Comparing antibody Fv variants against a Lactobacillales domain protein

The target was a domain protein from Lactobacillales, possibly one domain of a larger chain: MTTDVEKQDVTTVFWTNVEWHLENKGWTWRNAFGYQGSIYKQKQSNISLAKVQEVATKLGIDDYAILFEEIPEIREVSK

The starting Fv, with its heavy (H:) and light (L:) chains each numbered sequentially, was: VH: QVQLVQSGAEVKKPGASVKVSCKASGYTLLDYRIHWVRQAPGQGLEWMGYIYPLFNSTKYNEKFRGKATMTSDTSASTAYMELSSLRSDDTAVYYCARESGTEPYMIYWGQGTTVTVSS VL: DIVMTQSPSTLSASVGDRVTITCKASQDNMNAIAWYQQKPGKAPKLLISDATNLQSGVPSRFSGSGSGTEFTLTISSLQPDDFATYFCQQQFSVPWTFGQGTKLEIK

Co-folded model of the target and the binder:
């Protein structure tokens, strides 16, 4: 089955989920991650497993798989 | 080029409400917070809050909770701020502003909307 | 809330002068400080981000400095176009408070 809709890019999905959690907590990128926050906000930073653990710990997330859930309202996220 | 164009000046009586619009162009409204800033006559700038359309999220300065309601219509590329139960001390210029792409610096500003509340 | 206190509240100066405006924060903010210029009847204009980063199109006579809790905006040689009100703002934590403003007047 061929579709015109591409899957969301995993790096963008991860950092967009991080942003949702920051927004929910009322945190800024700089408040949460210091100078690195301005880099992470661009949603293109490489993701190591160590980085996933670090970020999940900062956000108080036990189930870090939730940071990889696809985001329903984003059109053409897989760009 | 990014532009924010606000609705025109309003004169209101105490107890009324007003809805100020902020029409965005040159970017996708969904992707950036829109801030609202108040400036009473002869006074400084006060941060009122923002709306982040991507998450349908709002944050308010506690001072304006219950006074201001911030919404957006992404299909019309327009953010709104409604002020309820207007009083004379709500007389001010109200600005919308879009944050920068990497930090919450307010780089693009609307021209301001003067709201005058008098009997 | 982070309180931003500007000094002086009003500054009188002549064209060609070097002027300095100070902004003190009630707590460390990782240099998440912006400076804005506002002329009467107009919206504020962003001059400086991250305490030191000059925005595109802003004349090089403007500079920002500082760290920790104390930040400065400097105009190295004042021009007629620079008479305005200046605001600092912290963007480290909500609410994103402004300083009370510094009005720069012609002497």

All structures and binding outcomes here were computed rather than measured, so experiments might show something different.

The first candidate carried H:Arg33→Lys and H:Tyr105→Glu, and its predicted affinity increased relative to the start. In CDR-H1, H:Arg33 had formed a salt bridge with target Glu23 but also sat near the positive charge of target Lys41. Lysine kept the bridge without that close approach, which plausibly eased repulsion. Position H:105 in CDR-H3 had no lasting contact before or after, while L:Asn31 gained packing against target Tyr35. Either mutation could have contributed, and both went forward as the running best.

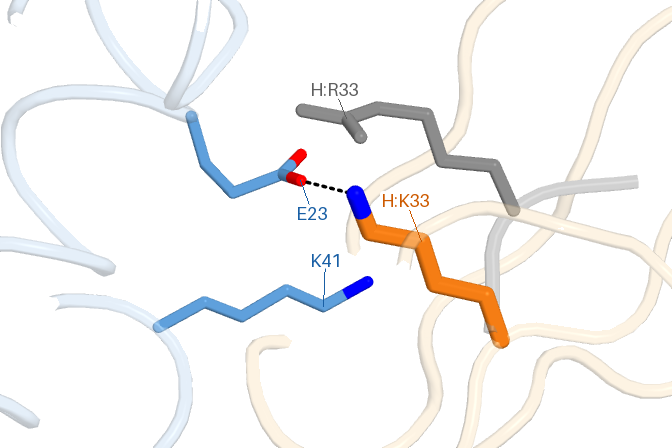
H:Arg33→Lys beside target Glu23 and Lys41, with the old side chain gray, the new one orange and target residues blue. In every panel, a dashed line is a polar contact in that particular model; the text goes by what most predictions agree on, which may be fewer bonds.

For the binder carrying H:Phe55→Asn and L:Ser93→Tyr, modelled association was strongly disfavored relative to the running best. H:Phe55 in CDR-H2 had lain against Thr16, Glu19, Trp20 and Glu23 on a target helix, whereas L:Ser93 in CDR-L3 only grazed target Thr28 and Asn31. The new complex could not be placed reliably. Trading a broad aromatic ring for a small polar amide was a likely cost, though the bulky tyrosine may also have interfered.

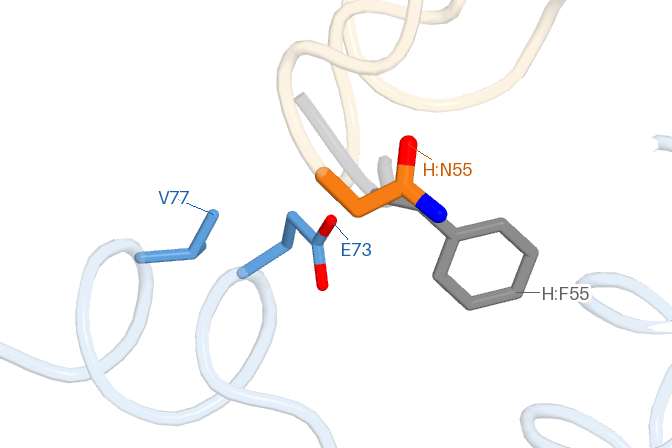
H:Phe55→Asn with target Glu73 and Val77, the old binder superimposed on the new pose.

The binder with H:Thr28→Ser and L:Asp50→Gln was a weaker predicted hit than the running best. Neither residue at H:28 engaged the target steadily. In CDR-L2, L:Asp50 had paired with target Arg30, and neutral glutamine lost that salt bridge without finding another partner. The pose shifted, and L:Ala32 also stopped packing against the arginine. The missing negative charge seemed the likelier cause.

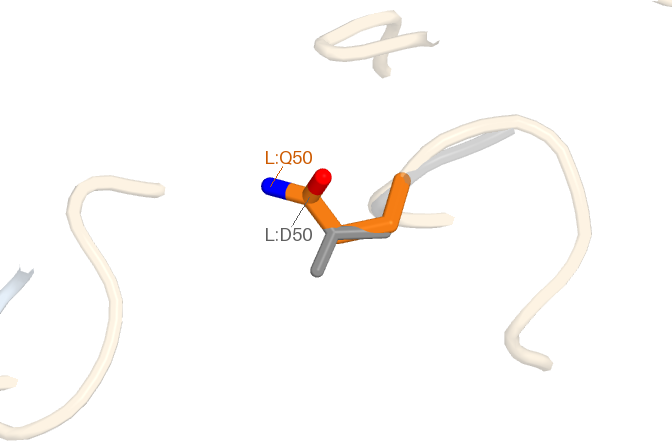
L:Asp50→Gln with the old binder overlaid on the new pose and no target residue near enough to draw.

With H:Pro104→Leu and L:Asn31→Asp, computed affinity roughly matched the running best. The CDR-H3 proline had only brushed target Lys41, while leucine rested against target Thr28. In CDR-L1, aspartate kept the packing against target Tyr35 and added a hydrogen bond to it. These extra contacts brought no clear benefit, perhaps because stripping water from a carboxylate has a price, and neither mutation was kept.

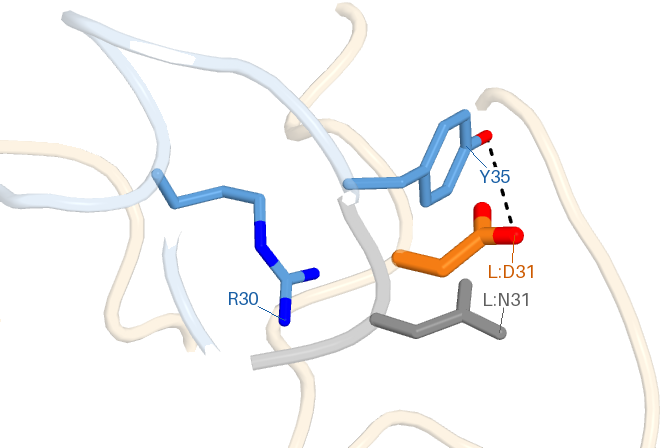
L:Asn31→Asp with target Arg30 and Tyr35.

For the candidate carrying H:Gly101→Ser and H:Glu103→Asp, both in CDR-H3, predicted association was favored over the running best. Glycine had lightly touched target Lys41, and serine lightly touched both that residue and target Gln42. H:Glu103 had made a backbone hydrogen bond to target Lys41, whereas the shorter aspartate only skimmed target Ser38 and Lys41. The contacts did not explain the gain, although replacing glycine can reduce a loop's flexibility. Both mutations were carried forward.

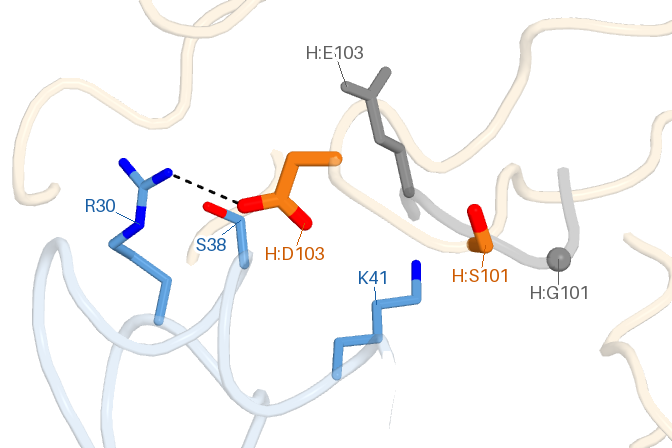
H:Glu103→Asp and H:Gly101→Ser with target Arg30, Ser38 and Lys41.

The binder with L:Asp50→Gly and L:Phe92→Tyr was modelled as a far weaker hit than the running best. Glycine reduced the salt bridge with target Arg30 to a faint touch. In CDR-L3, L:Phe92 had packed against target Arg30 and Asn31 and made backbone hydrogen bonds to target Thr28 and Asn31. Tyrosine retained only the bond to the threonine and the packing on the asparagine. Both positions thus loosened their hold on the same arginine, which could account for the large drop.

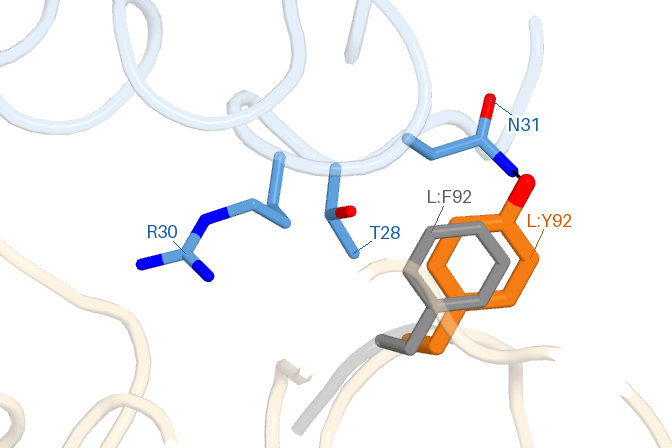
L:Phe92→Tyr with target Thr28, Arg30 and Asn31.

With H:Phe55→Arg and H:Lys59→Thr in CDR-H2, predicted affinity decreased sharply relative to the running best. The phenylalanine had covered the helical patch around target Trp20, and H:Lys59 had held target Glu23 through a salt bridge and a hydrogen bond to its backbone. No dependable pose emerged, so the new contacts were unknown. Arginine was presumably a poor substitute for a nonpolar ring, and threonine lacked both the reach and the charge of lysine.

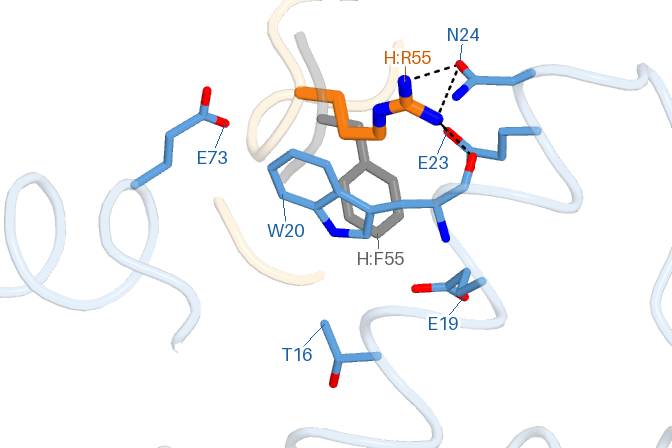
H:Phe55→Arg with target Thr16, Glu19, Trp20, Glu23, Asn24 and Glu73.

For the binder carrying H:Thr102→Arg and H:Asp103→Trp, computed association was heavily disfavored relative to the running best. Threonine had packed against target Gln42, but arginine made only glancing contact with target Ser38, Lys41 and Gln42. Tryptophan touched more than aspartate had, lying against target Tyr35 and Ser38 and making a backbone hydrogen bond to target Lys41. One reading was that adding bulk and making the loop more positive near target Arg30 and Lys41 outweighed that packing.

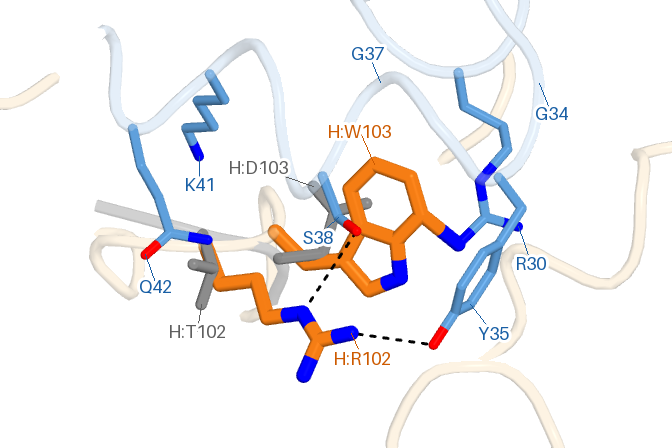
H:Asp103→Trp and H:Thr102→Arg with target Arg30, Gly34, Tyr35, Gly37, Ser38, Lys41 and Gln42.

The candidate with H:Glu99→Asp and H:Asp103→Gly was a much weaker predicted hit than the running best. H:Glu99 in CDR-H3 had formed a salt bridge with target Lys41, despite lying near the like charge of target Glu19. Aspartate made no stable contact, perhaps because it was a carbon too short. At H:103, light contact moved from target Ser38 and Lys41 to Thr28 and Arg30. In the shifted pose, H:Tyr52 gained a hydrogen bond to target Lys41 and H:Thr102 bonded to target Arg30. However, H:Ser100 lost its backbone bond to that lysine, and L:Met30 lost its backbone bond and packing with that arginine. The new contacts apparently did not repay the losses.

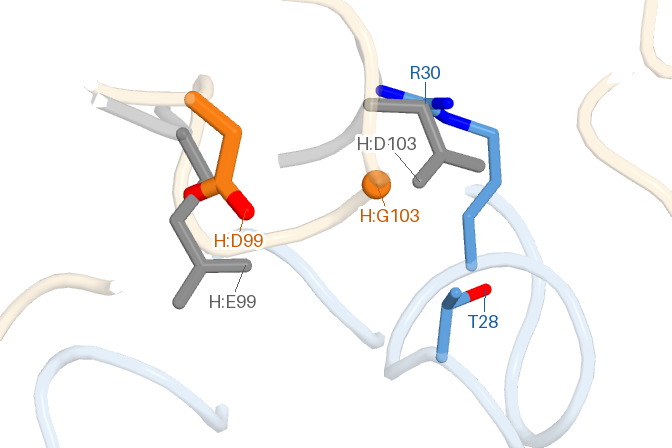
H:Asp103→Gly and H:Glu99→Asp with target Thr28 and Arg30, the old binder superimposed on the new pose.

With H:Pro104→Thr and L:Trp96→Ser, modelled affinity increased relative to the running best. Proline had no persistent contact in that design, and threonine just reached target Lys41. In CDR-L3, serine gave up the tryptophan's packing against target Thr28, and L:Phe92 lost its backbone bond to target Asn31. Meanwhile, H:Asp103 gained a hydrogen bond to target Ser38. Removing the proline or the large indole may have let CDR-H3 settle better, but the contacts alone did not account for the result. Both mutations joined the running best.

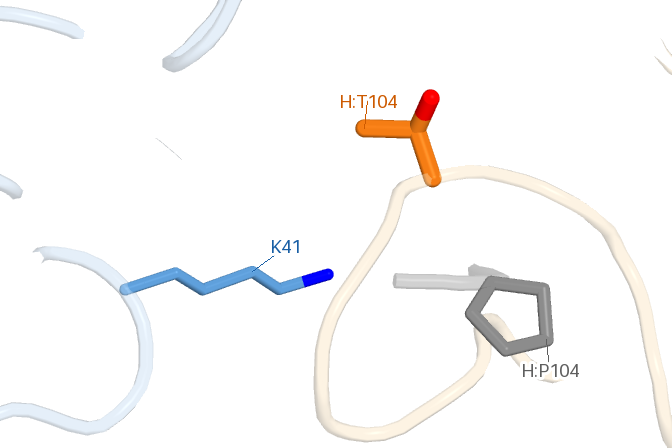
H:Pro104→Thr with target Lys41.

For the binder carrying H:Phe55→Ile and L:Asp50→Ser, predicted association was disfavored relative to the running best. Isoleucine still packed against target Trp20 and Glu23 but no longer against Thr16 and Glu19. Serine offered target Arg30 a hydrogen bond in place of a salt bridge, and H:Lys59 lost its bridge to target Glu23. Elsewhere, H:Leu30 and H:Asp31 engaged target Arg75, and H:Tyr52 packed against target Glu23. Each replacement seemed to do only part of the original residue's job.

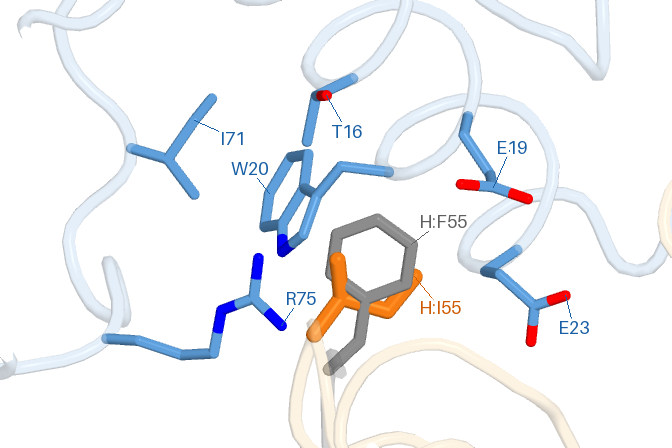
H:Phe55→Ile with target Thr16, Glu19, Trp20, Glu23, Ile71 and Arg75.

The binder with H:Lys33→Glu and L:Ala32→Gly was computed to be a far weaker hit than the running best. H:Lys33 had formed a salt bridge with target Glu23, while L:Ala32 in CDR-L1 had only grazed target Arg30. The new pose was too uncertain to read. Charge reversal was the natural suspect, since in the old arrangement it would have set one glutamate against another.

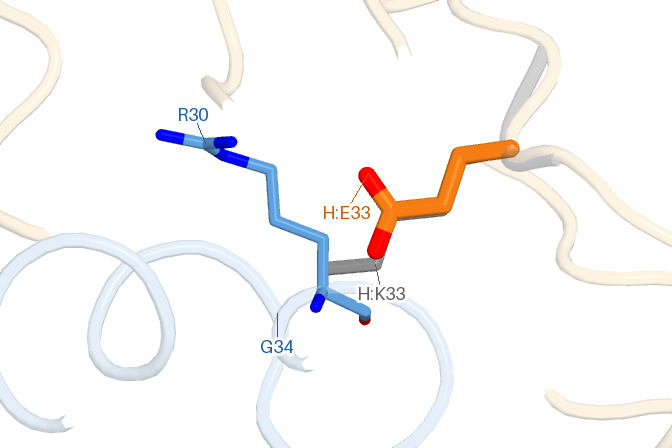
H:Lys33→Glu with target Arg30 and Gly34, the old binder overlaid on the new pose.

With H:Tyr52→Ile and H:Thr104→Asp, predicted affinity decreased relative to the running best. H:Tyr52 in CDR-H2 had both hydrogen bonded to target Glu19 and packed against it. Isoleucine, which has no hydroxyl, leaned on target Glu23 instead. Aspartate at H:104 stayed as peripheral as threonine, brushing target Thr28 as well as Lys41. The lost tyrosine contacts therefore looked like the more probable cost.

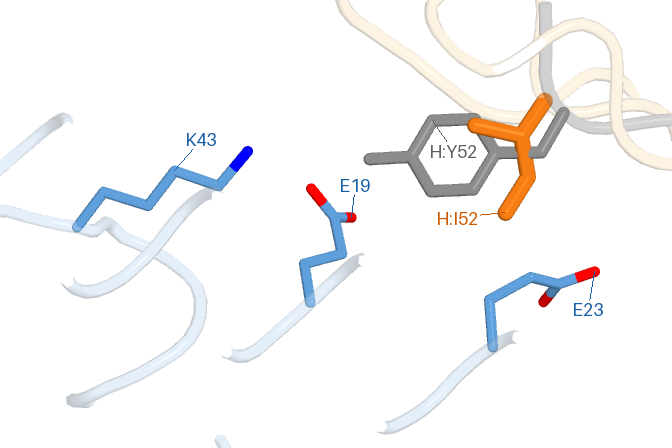
H:Tyr52→Ile with target Glu19, Glu23 and Lys43.

For the candidate carrying H:Thr102→Ser and H:Thr104→Asp, modelled association was on par with the running best. Serine preserved the packing against target Gln42 but not the backbone hydrogen bond to target Ser38. This time H:Asp104 turned a light touch on target Lys41 into a salt bridge, while H:Lys33 lost its bridge to target Glu23. Gains and losses may have cancelled, and the pair was not kept. That H:Asp104 was tolerated here also pointed toward H:Tyr52→Ile as the previous candidate's problem.

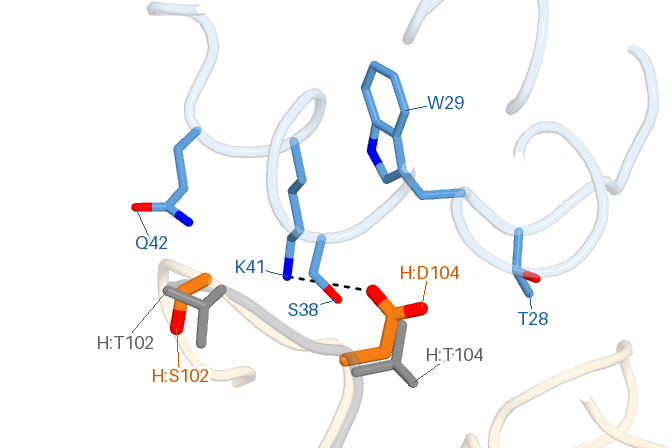
H:Thr102→Ser and H:Thr104→Asp with target Thr28, Trp29, Ser38, Lys41 and Gln42.

The binder with H:Leu54→Arg and H:Asp103→Glu was predicted to be a hit comparable to the running best. Position H:54 in CDR-H2 exchanged marginal contact with target Thr16 and Glu19 for marginal contact with target Glu73. H:Asp103 had by then formed a salt bridge with target Arg30, a hydrogen bond to Ser38 and a backbone bond to Lys41. Glutamate instead packed against target Thr28, Trp29 and Lys41 and bonded to the tryptophan's backbone. H:Tyr52, H:Ser101 and H:Thr102 gained contacts, but H:Glu99 and H:Ser100 lost their bonds to target Lys41. It looked like an even trade, and the running best stood.

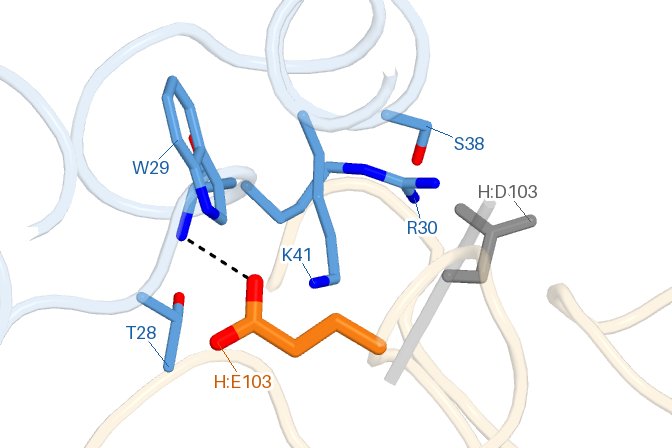
H:Asp103→Glu with target Thr28, Trp29, Arg30, Ser38 and Lys41.

The best design overall combined H:Arg33→Lys, H:Gly101→Ser, H:Glu103→Asp, H:Pro104→Thr, H:Tyr105→Glu and L:Trp96→Ser. It was predicted to bind far better than the start, with a confidently modelled interface.

Its sequence was: VH: QVQLVQSGAEVKKPGASVKVSCKASGYTLLDYKIHWVRQAPGQGLEWMGYIYPLFNSTKYNEKFRGKATMTSDTSASTAYMELSSLRSDDTAVYYCARESSTDTEMIYWGQGTTVTVSS VL: DIVMTQSPSTLSASVGDRVTITCKASQDNMNAIAWYQQKPGKAPKLLISDATNLQSGVPSRFSGSGSGTEFTLTISSLQPDDFATYFCQQQFSVPSTFGQGTKLEIK

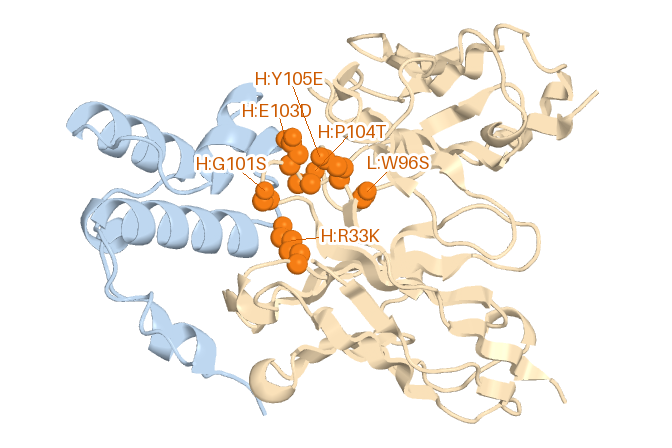
The whole final complex, with the target pale blue, the binder pale orange and side chains that differ from the start as orange spheres.

Taken together, the predictions favored a binder that matched two oppositely charged areas of the target. On the acidic helix, target Glu23 was met by positive H:Lys33 and H:Lys59 and by hydrogen bonds from H:Tyr50 and H:Ser57. Beside them, the preferred residues were a hydrogen bonding tyrosine at H:52 for target Glu19 and a broad aromatic ring at H:55. On the basic side, the predictions favored acids: glutamate at H:99 for target Lys41, aspartate at L:50 for target Arg30, and an acid at H:103. L:Met30 and L:Phe92 supplied nonpolar packing around that arginine, and small polar residues suited H:101, H:102 and H:104.

The predictions went against candidates that reversed the charge at H:33, neutralized L:50, shortened H:Glu99, replaced the rings at H:52 or H:55, or put large side chains at H:102 and H:103. Because every candidate carried two mutations, no single effect was isolated. The case was strongest for keeping H:Phe55 and L:Asp50, since every candidate that replaced either was predicted to bind more weakly.